# Designing a minibinder against a Bacillaceae YopX family protein

The site on this YopX family protein posed a mixed chemical problem. Aromatic and aliphatic side chains lay exposed beside an acidic cluster, so a binder had to cover greasy surface while satisfying nearby charges and backbone groups. Every structure and binding effect described here was computed, not measured.

Target sequence: MNEIKFRGLDADGNWFIGSHLKTGTGMHYIVPQNVIGSLPQYSVRAETVGQYSGLVDIKGNQIYNADLIKDDENFIWEVCYKQGVFYAKCDDLLALQILSTVNLYGVVIGNIHEHPELLTA

Starting binder, 89 residues: NVVLSIDDYELFEYILQNLDKLEVGGELVVEVEAGEDIMEKKIKQAKKAVRIAQKIRPGVDVKLEKESDIEKNDDGSLKVILVFTAKEQ

Folding the sequences together gives this model.
Amino acid sequence: MNEIKFRGLDADGNWFIGSHLKTGTGMHYIVPQNVIGSLPQYSVRAETVGQYSGLVDIKGNQIYNADLIKDDENFIWEVCYKQGVFYAKCDDLLALQILSTVNLYGVVIGNIHEHPELLTA
Amino acid sequence: NVVLSIDDYELFEYILQNLDKLEVGGELVVEVEAGEDIMEKKIKQAKKAVRIAQKIRPGVDVKLEKESDIEKNDDGSLKVILVFTAKEQ
Repeated sequence: MNEIKFRGLDADGNWFIGSHLKTGTGMHYIVPQNVIGSLPQYSVRAETVGQYSGLVDIKGNQIYNADLIKDDENFIWEVCYKQGVFYAKCDDLLALQILSTVNLYGVVIGNIHEHPELLTA
Repeated sequence: NVVLSIDDYELFEYILQNLDKLEVGGELVVEVEAGEDIMEKKIKQAKKAVRIAQKIRPGVDVKLEKESDIEKNDDGSLKVILVFTAKEQ
């Protein structure tokens, strides 16, 4: 069963996980799903909103869009969403693979929003 | 036994998907075309795909059995033929 949730990063660098709201004026919010009573809405940067893939890596870490996955040969795979499918891309290898393969042998080590240097090192 | 010429990023996924389902005793034949500056990278892709297939298919010995000599096409691009096999471990 695939859990439907998103993450987003606010202006102060805090991550929030939950439901995603996009307003008609283009504002983006994350609403945590584990609260009782009133529902807080956390404003997040649009470009950082990422959907949970429904998959975990070999260590059990949940994999979101824009995550960076390191394999056992130190290649870095960027998680991308393309045409309804999650893929992993490695420019060093000129390679693209479906995410449900790389999760069997790789480990999430960061994401492109917080760790862009991992793609250039 | 399939011979293909495919895009830079799609080669890896094509090889890996086909190695994952390659029947024991079967062969996968792939024609790789690339510029001189990226051919080595494409051969690395193929070898990486074999190592991954070996991890996700325990009990099956997946191998890159043959790399042909590198040939030059009329437009200056390079061509190599890769032959992959699967055998019972």

The binder's first helix lay against target residues 94 to 98, with Y9 hydrogen-bonded to L96 through the backbone. On its second helix, Q45 bonded to the backbone of target L93 and L94, K48, R51 and K55 faced the acidic D71, D72 and E73, and I52 and I56 met Y105 and L104. Each round began from the best design so far.

## Round 1: Y9R/L16S/K48F/I52V

After Y9R/L16S/K48F/I52V, the binder showed a large loss in predicted affinity. No reliable complex emerged. Phenylalanine could not reproduce K48's salt bridges with target D71 and E73, a plausible cost, though the substitutions were not tested separately here.

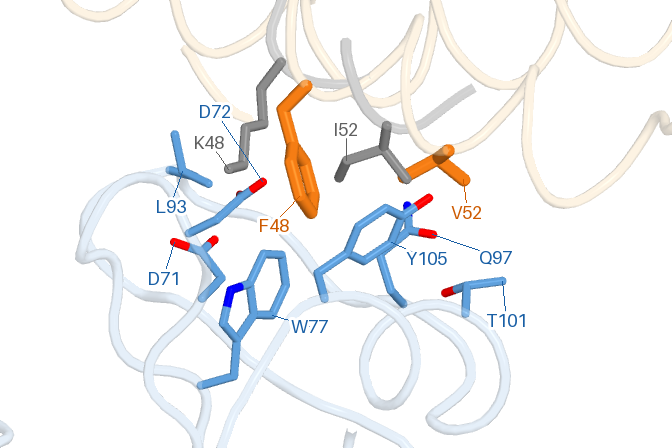
K48F and I52V near target D71, L93 and Y105, with old side chains gray, new ones orange and target residues blue. Dashes in these pictures mark polar contacts in a single prediction; the text counts only contacts that most of the models share.

## Round 2: Y9K/Q45L/K48R/I52F

With Y9K/Q45L/K48R/I52F, the modelled association deteriorated sharply. The binder's placement became uncertain. Arginine preserved the charge at 48, but leucine lacked the amide through which Q45 had bonded to the target backbone, one possible cause among several.

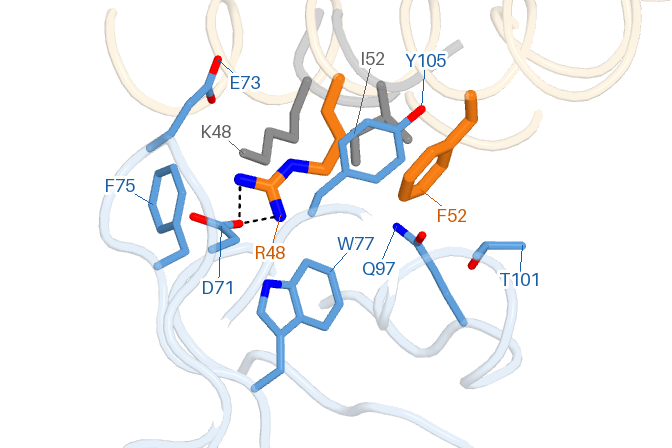
K48R and I52F near target D71, E73 and Y105.

## Round 3: L16T

Following L16T, the binder was predicted to bind about as tightly as the starting design, which was retained. L16, on the first helix, had only grazed target Q97 and T101, and threonine made no lasting contact in this model.

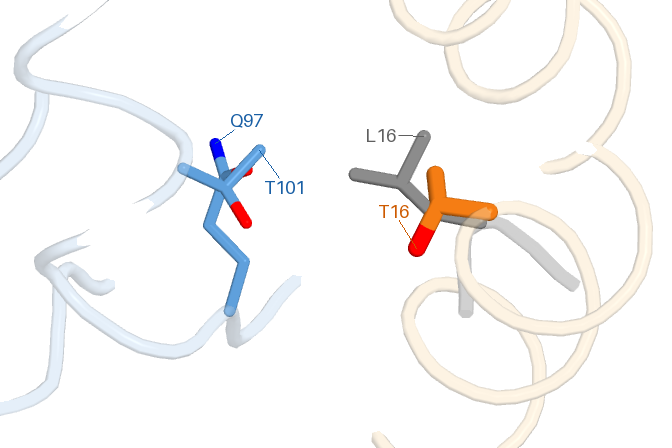
L16T beside target Q97 and T101.

## Round 4: E13R

After E13R, predicted affinity stayed level, and the substitution was not kept. E13 had rested against target Q97 and I98 and bonded to the I98 backbone, whereas arginine merely brushed L96. Y9's backbone bond also disappeared, but new packing, including binder F12 against target L96, may have compensated.

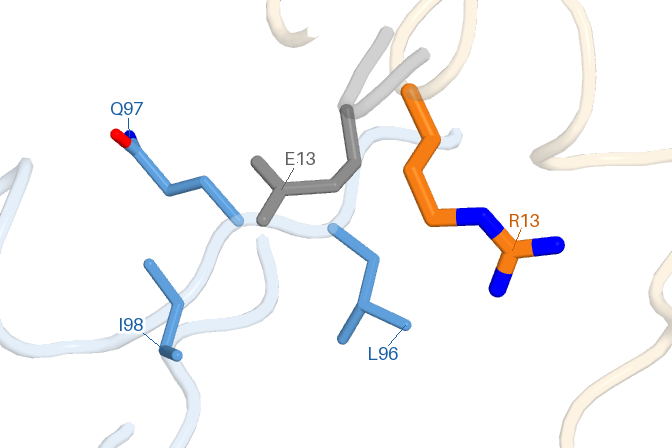
E13R beside target L96, Q97 and I98.

## Round 5: E13Q/K41I/K48Q/I52L

With E13Q/K41I/K48Q/I52L, the computed association weakened greatly. No dependable pose remained to inspect. Neutral glutamine at 48 could not form salt bridges with the target's acidic loop, but the other substitutions also altered contacting residues.

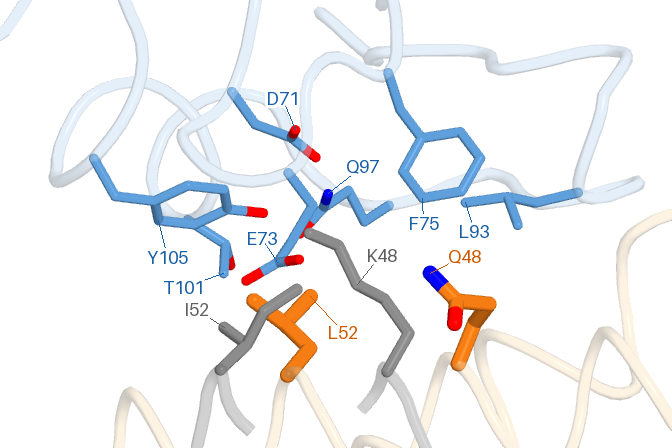
K48Q and I52L near target D71, E73 and Y105.

## Round 6: E13H/L16A/I52L/K55Q

Following E13H/L16A/I52L/K55Q, the binder was expected to bind less tightly. K55Q removed the charge that had paired with target D72, although without a trustworthy model the cause stayed open.

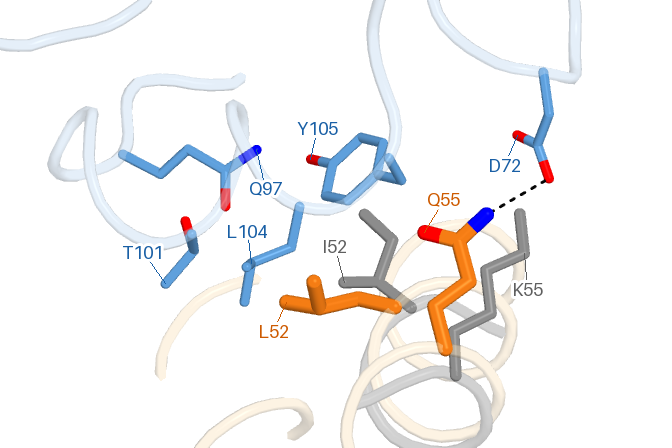
I52L and K55Q near target D72, L104 and Y105.

## Round 7: F12R

After F12R, predicted affinity fell steeply. F12, on the first helix, had nestled against target W77, A95 and Q97, and the variant found no convincing pose. This largely nonpolar patch probably could not accommodate a charge.

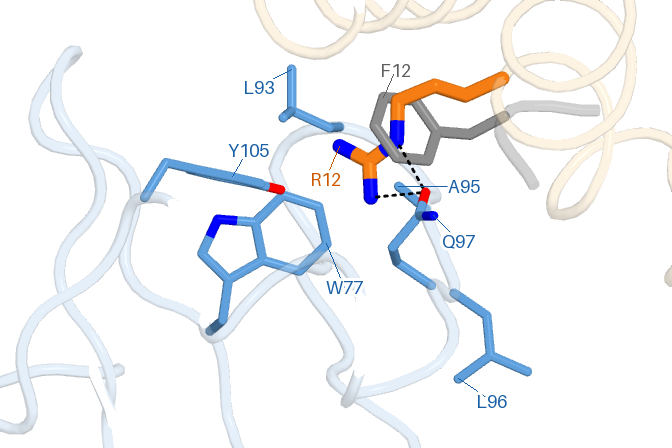
F12R near target W77, A95 and Q97.

## Round 8: F12L

With F12L, the modelled association improved, giving a new best design so far. Leucine kept the contacts with target A95 and Q97, though not W77, while binder Q45 gained packing on A95 and K55 on Y105. Other contacts loosened, so a better fit for the smaller hydrophobe was only a tentative explanation.

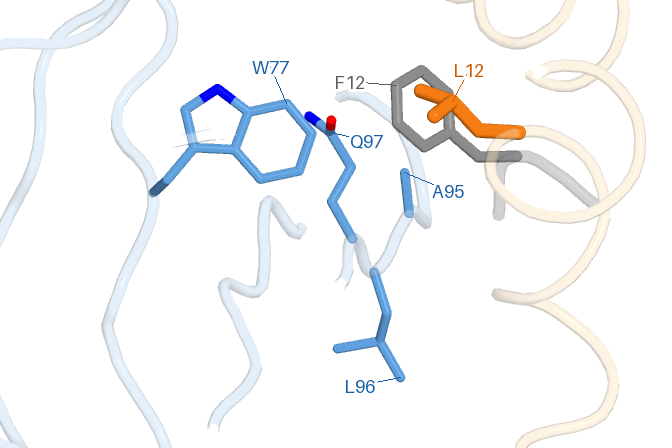
F12L beside target W77, A95 and Q97.

## Round 9: I56V

Following I56V, the binder was predicted to bind as tightly as the best design so far, so isoleucine stayed. Both side chains reached target L104 from the second helix, suggesting that the extra carbon mattered little.

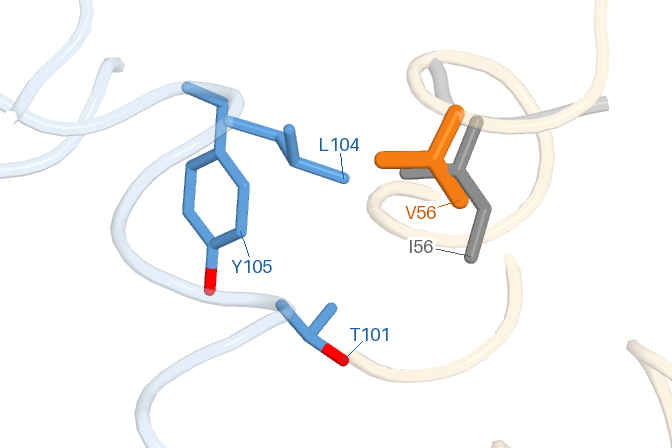
I56V beside target T101, L104 and Y105.

## Round 10: Y9W/K41M/K44L/I56W

After Y9W/K41M/K44L/I56W, the binder suffered a large loss in computed affinity. Its position could not be established. Tryptophans may have crowded the surfaces around target L96 and L104, and removing two lysines may have reduced attraction to this acidic site.

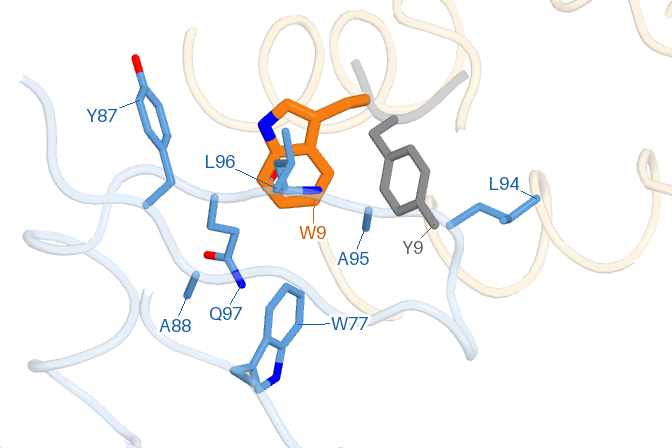
Y9W near target Y87, L94 and L96, with the variant laid onto the earlier design's pose.

## Round 11: Y9F

With Y9F, the predicted association held, and tyrosine was retained. Y9 had touched target K89, L94, A95 and L96 and bonded to D91 and the L96 backbone. Phenylalanine instead packed against Y87 and L96, implying that the hydroxyl was dispensable.

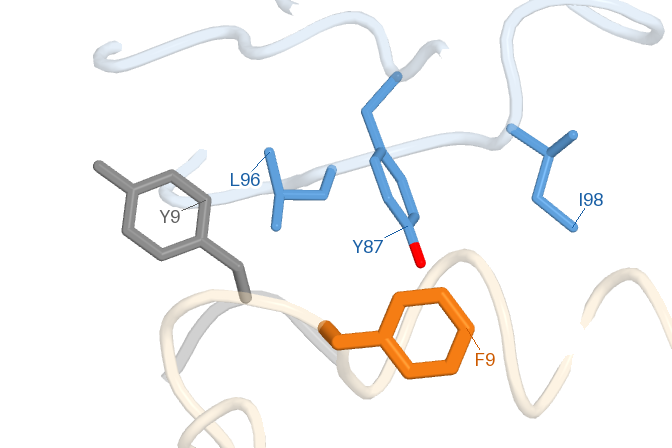
Y9F near target Y87, L96 and I98, with the old binder laid onto the new pose.

## Round 12: I38V/E40D/K42V/I52V

Following I38V/E40D/K42V/I52V, the binder was expected to bind more tightly, and all four substitutions were carried forward. The valines at loop position 38 and helix position 52 preserved packing on target L94 and Y105, while 40 and 42 stayed off the interface. Binder K41 gained a hydrogen bond to the target's D92 backbone, perhaps through a small repositioning that no single substitution could be credited with.

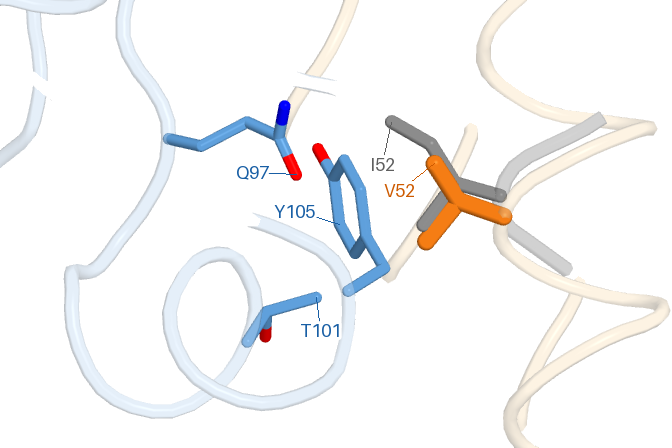
I52V beside target Q97, T101 and Y105.

## Round 13: Y9P

After Y9P, predicted affinity dropped relative to the best design so far. Proline kept the backbone bond to target L96 but none of tyrosine's side-chain contacts, and K41's bond to target D92 vanished. Its rigid ring may also have constrained the first helix unfavorably.

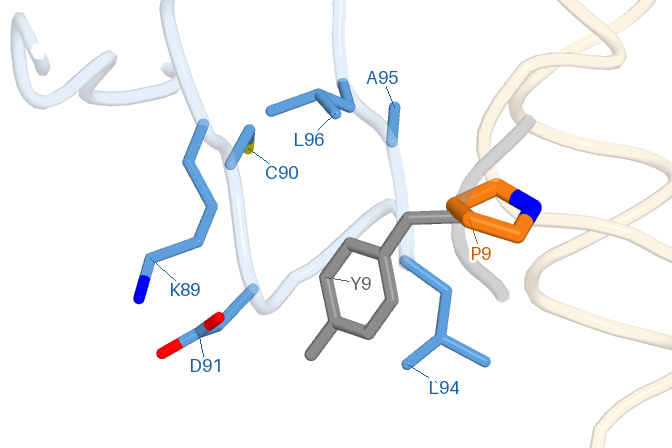
Y9P near target D91, L94 and L96.

## Round 14: L16T

With L16T, the computed association improved, and threonine was adopted. Where leucine had scarcely reached the target, T16 now hydrogen-bonded to Q97. Binder V52 also gained contact with T101, although K55 lost its salt bridge to D72. Since L16T had been neutral in round 3, its benefit apparently depended on the intervening substitutions.

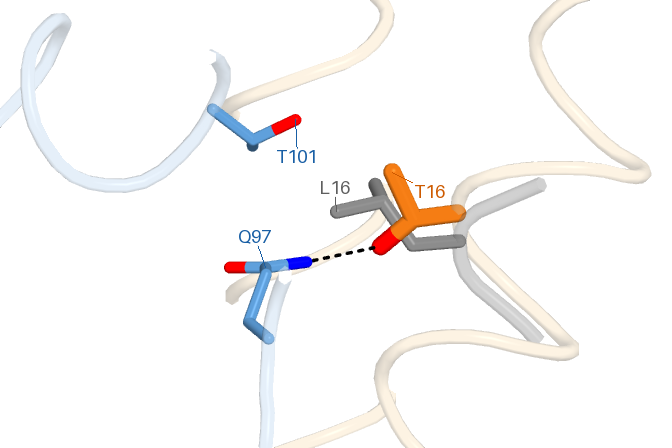
L16T beside target Q97 and T101.

## Round 15: I6T/L12Y/V38I/K44Y

Following I6T/L12Y/V38I/K44Y, the binder was predicted to bind less tightly. Y12 matched leucine's contacts, which by now included target W77, and Y44 added a bond to E73 and packing on F75. However, both binder loop positions, 6 and 38, withdrew from target L94, and E13 traded Q97 and I98 for Y87 and L96. Those losses may have outweighed the gains.

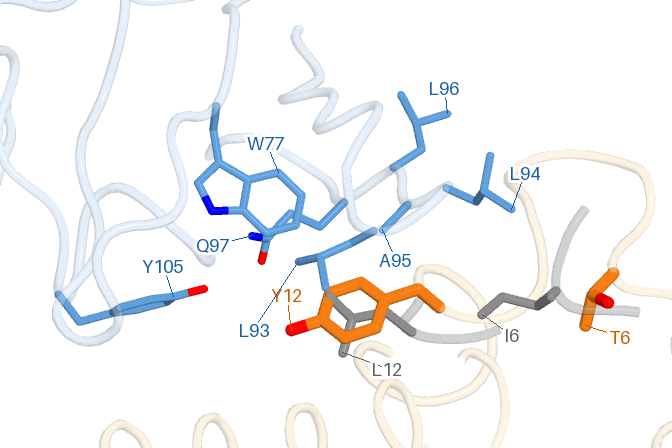
L12Y and I6T near target W77, L94 and Q97.

## Round 16: Y9E/E10M/L11V/V80A

After Y9E/E10M/L11V/V80A, the binder showed a gain in predicted affinity, and the set was kept. E9 retained only packing on target L94 and the backbone bond to L96, but M10 packed on L96 where glutamate had made no stable contact. Binder E13 also gained a bond to target Q97, while 11 and 80 remained off the interface. Methionine may have taken over part of tyrosine's role, though it was never tested alone.

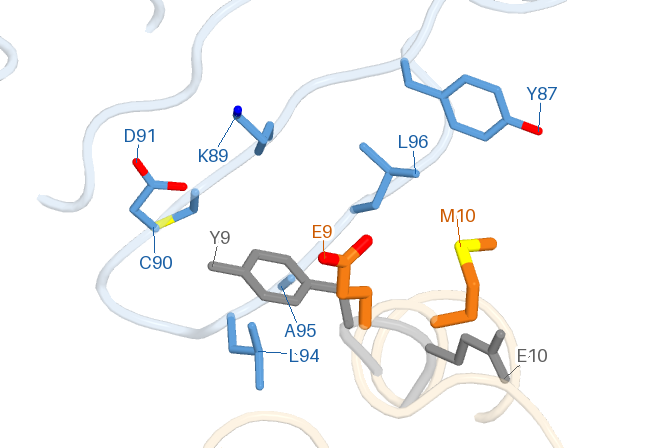
Y9E and E10M near target D91, L94 and L96.

## Round 17: L12V/K41E/K44G/R51H

With L12V/K41E/K44G/R51H, the modelled association deteriorated severely, and the set was discarded. No credible complex formed. R51H probably sacrificed the salt bridge with target E73, K41E brought negative charge to an acidic site, and the smaller residues could have weakened packing or the second helix.

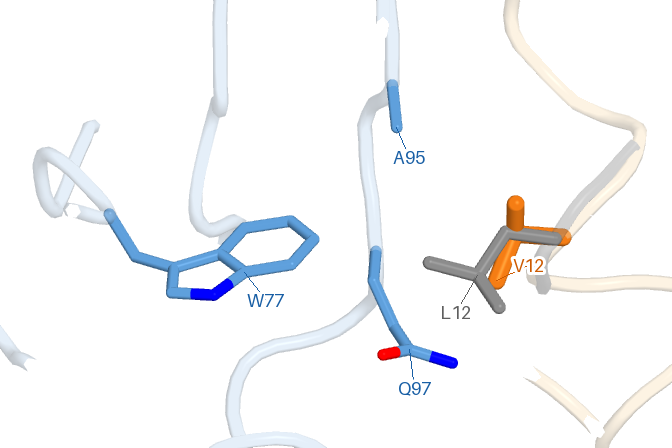
L12V near target W77, A95 and Q97, with the variant laid onto the earlier design's pose.

## What this target wants from a binder

The best design overall came from round 16, with a confidently modelled interface and far better predicted binding than the start.

Final sequence: NVVLSIDDEMVLEYITQNLDKLEVGGELVVEVEAGEDVMDKVIKQAKKAVRVAQKIRPGVDVKLEKESDIEKNDDGSLKAILVFTAKEQ

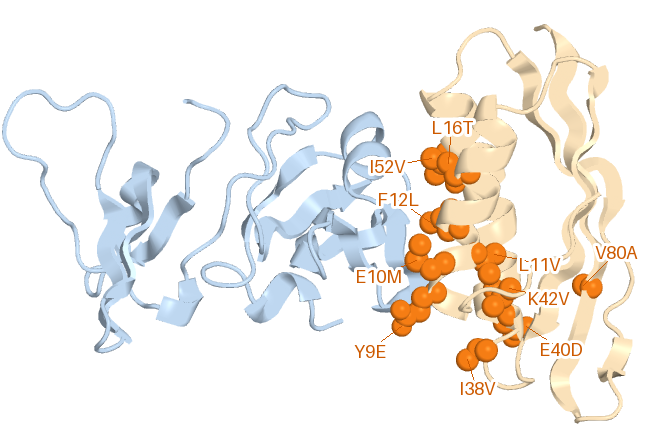
The final complex, with the target pale blue, the binder pale orange and side chains that differ from the start as orange spheres.

On the binder's first helix, the predictions favored a medium-sized hydrophobe at 12, with leucine against target W77, A95 and Q97, and threonine at 16 where it could bond to Q97. Position 9 did not need an aromatic ring in a design where M10 covered target L96. E13 bonded to target Q97 and I98, although arginine had been tolerated there.

On the second helix, the favored design kept Q45's amide against the target backbone and positive charges at 48, 51 and 55 facing D71, D72 and E73. Modest aliphatic residues at 52 and 56, and at loop position 38, covered target Y105, L104 and L94.

The predictions argued most directly against arginine at 12 and proline at 9. Variants replacing Q45, K48, R51 or K55, or adding tryptophan at 9 and 56, also fared poorly, but each carried other substitutions, so those cautions were less certain.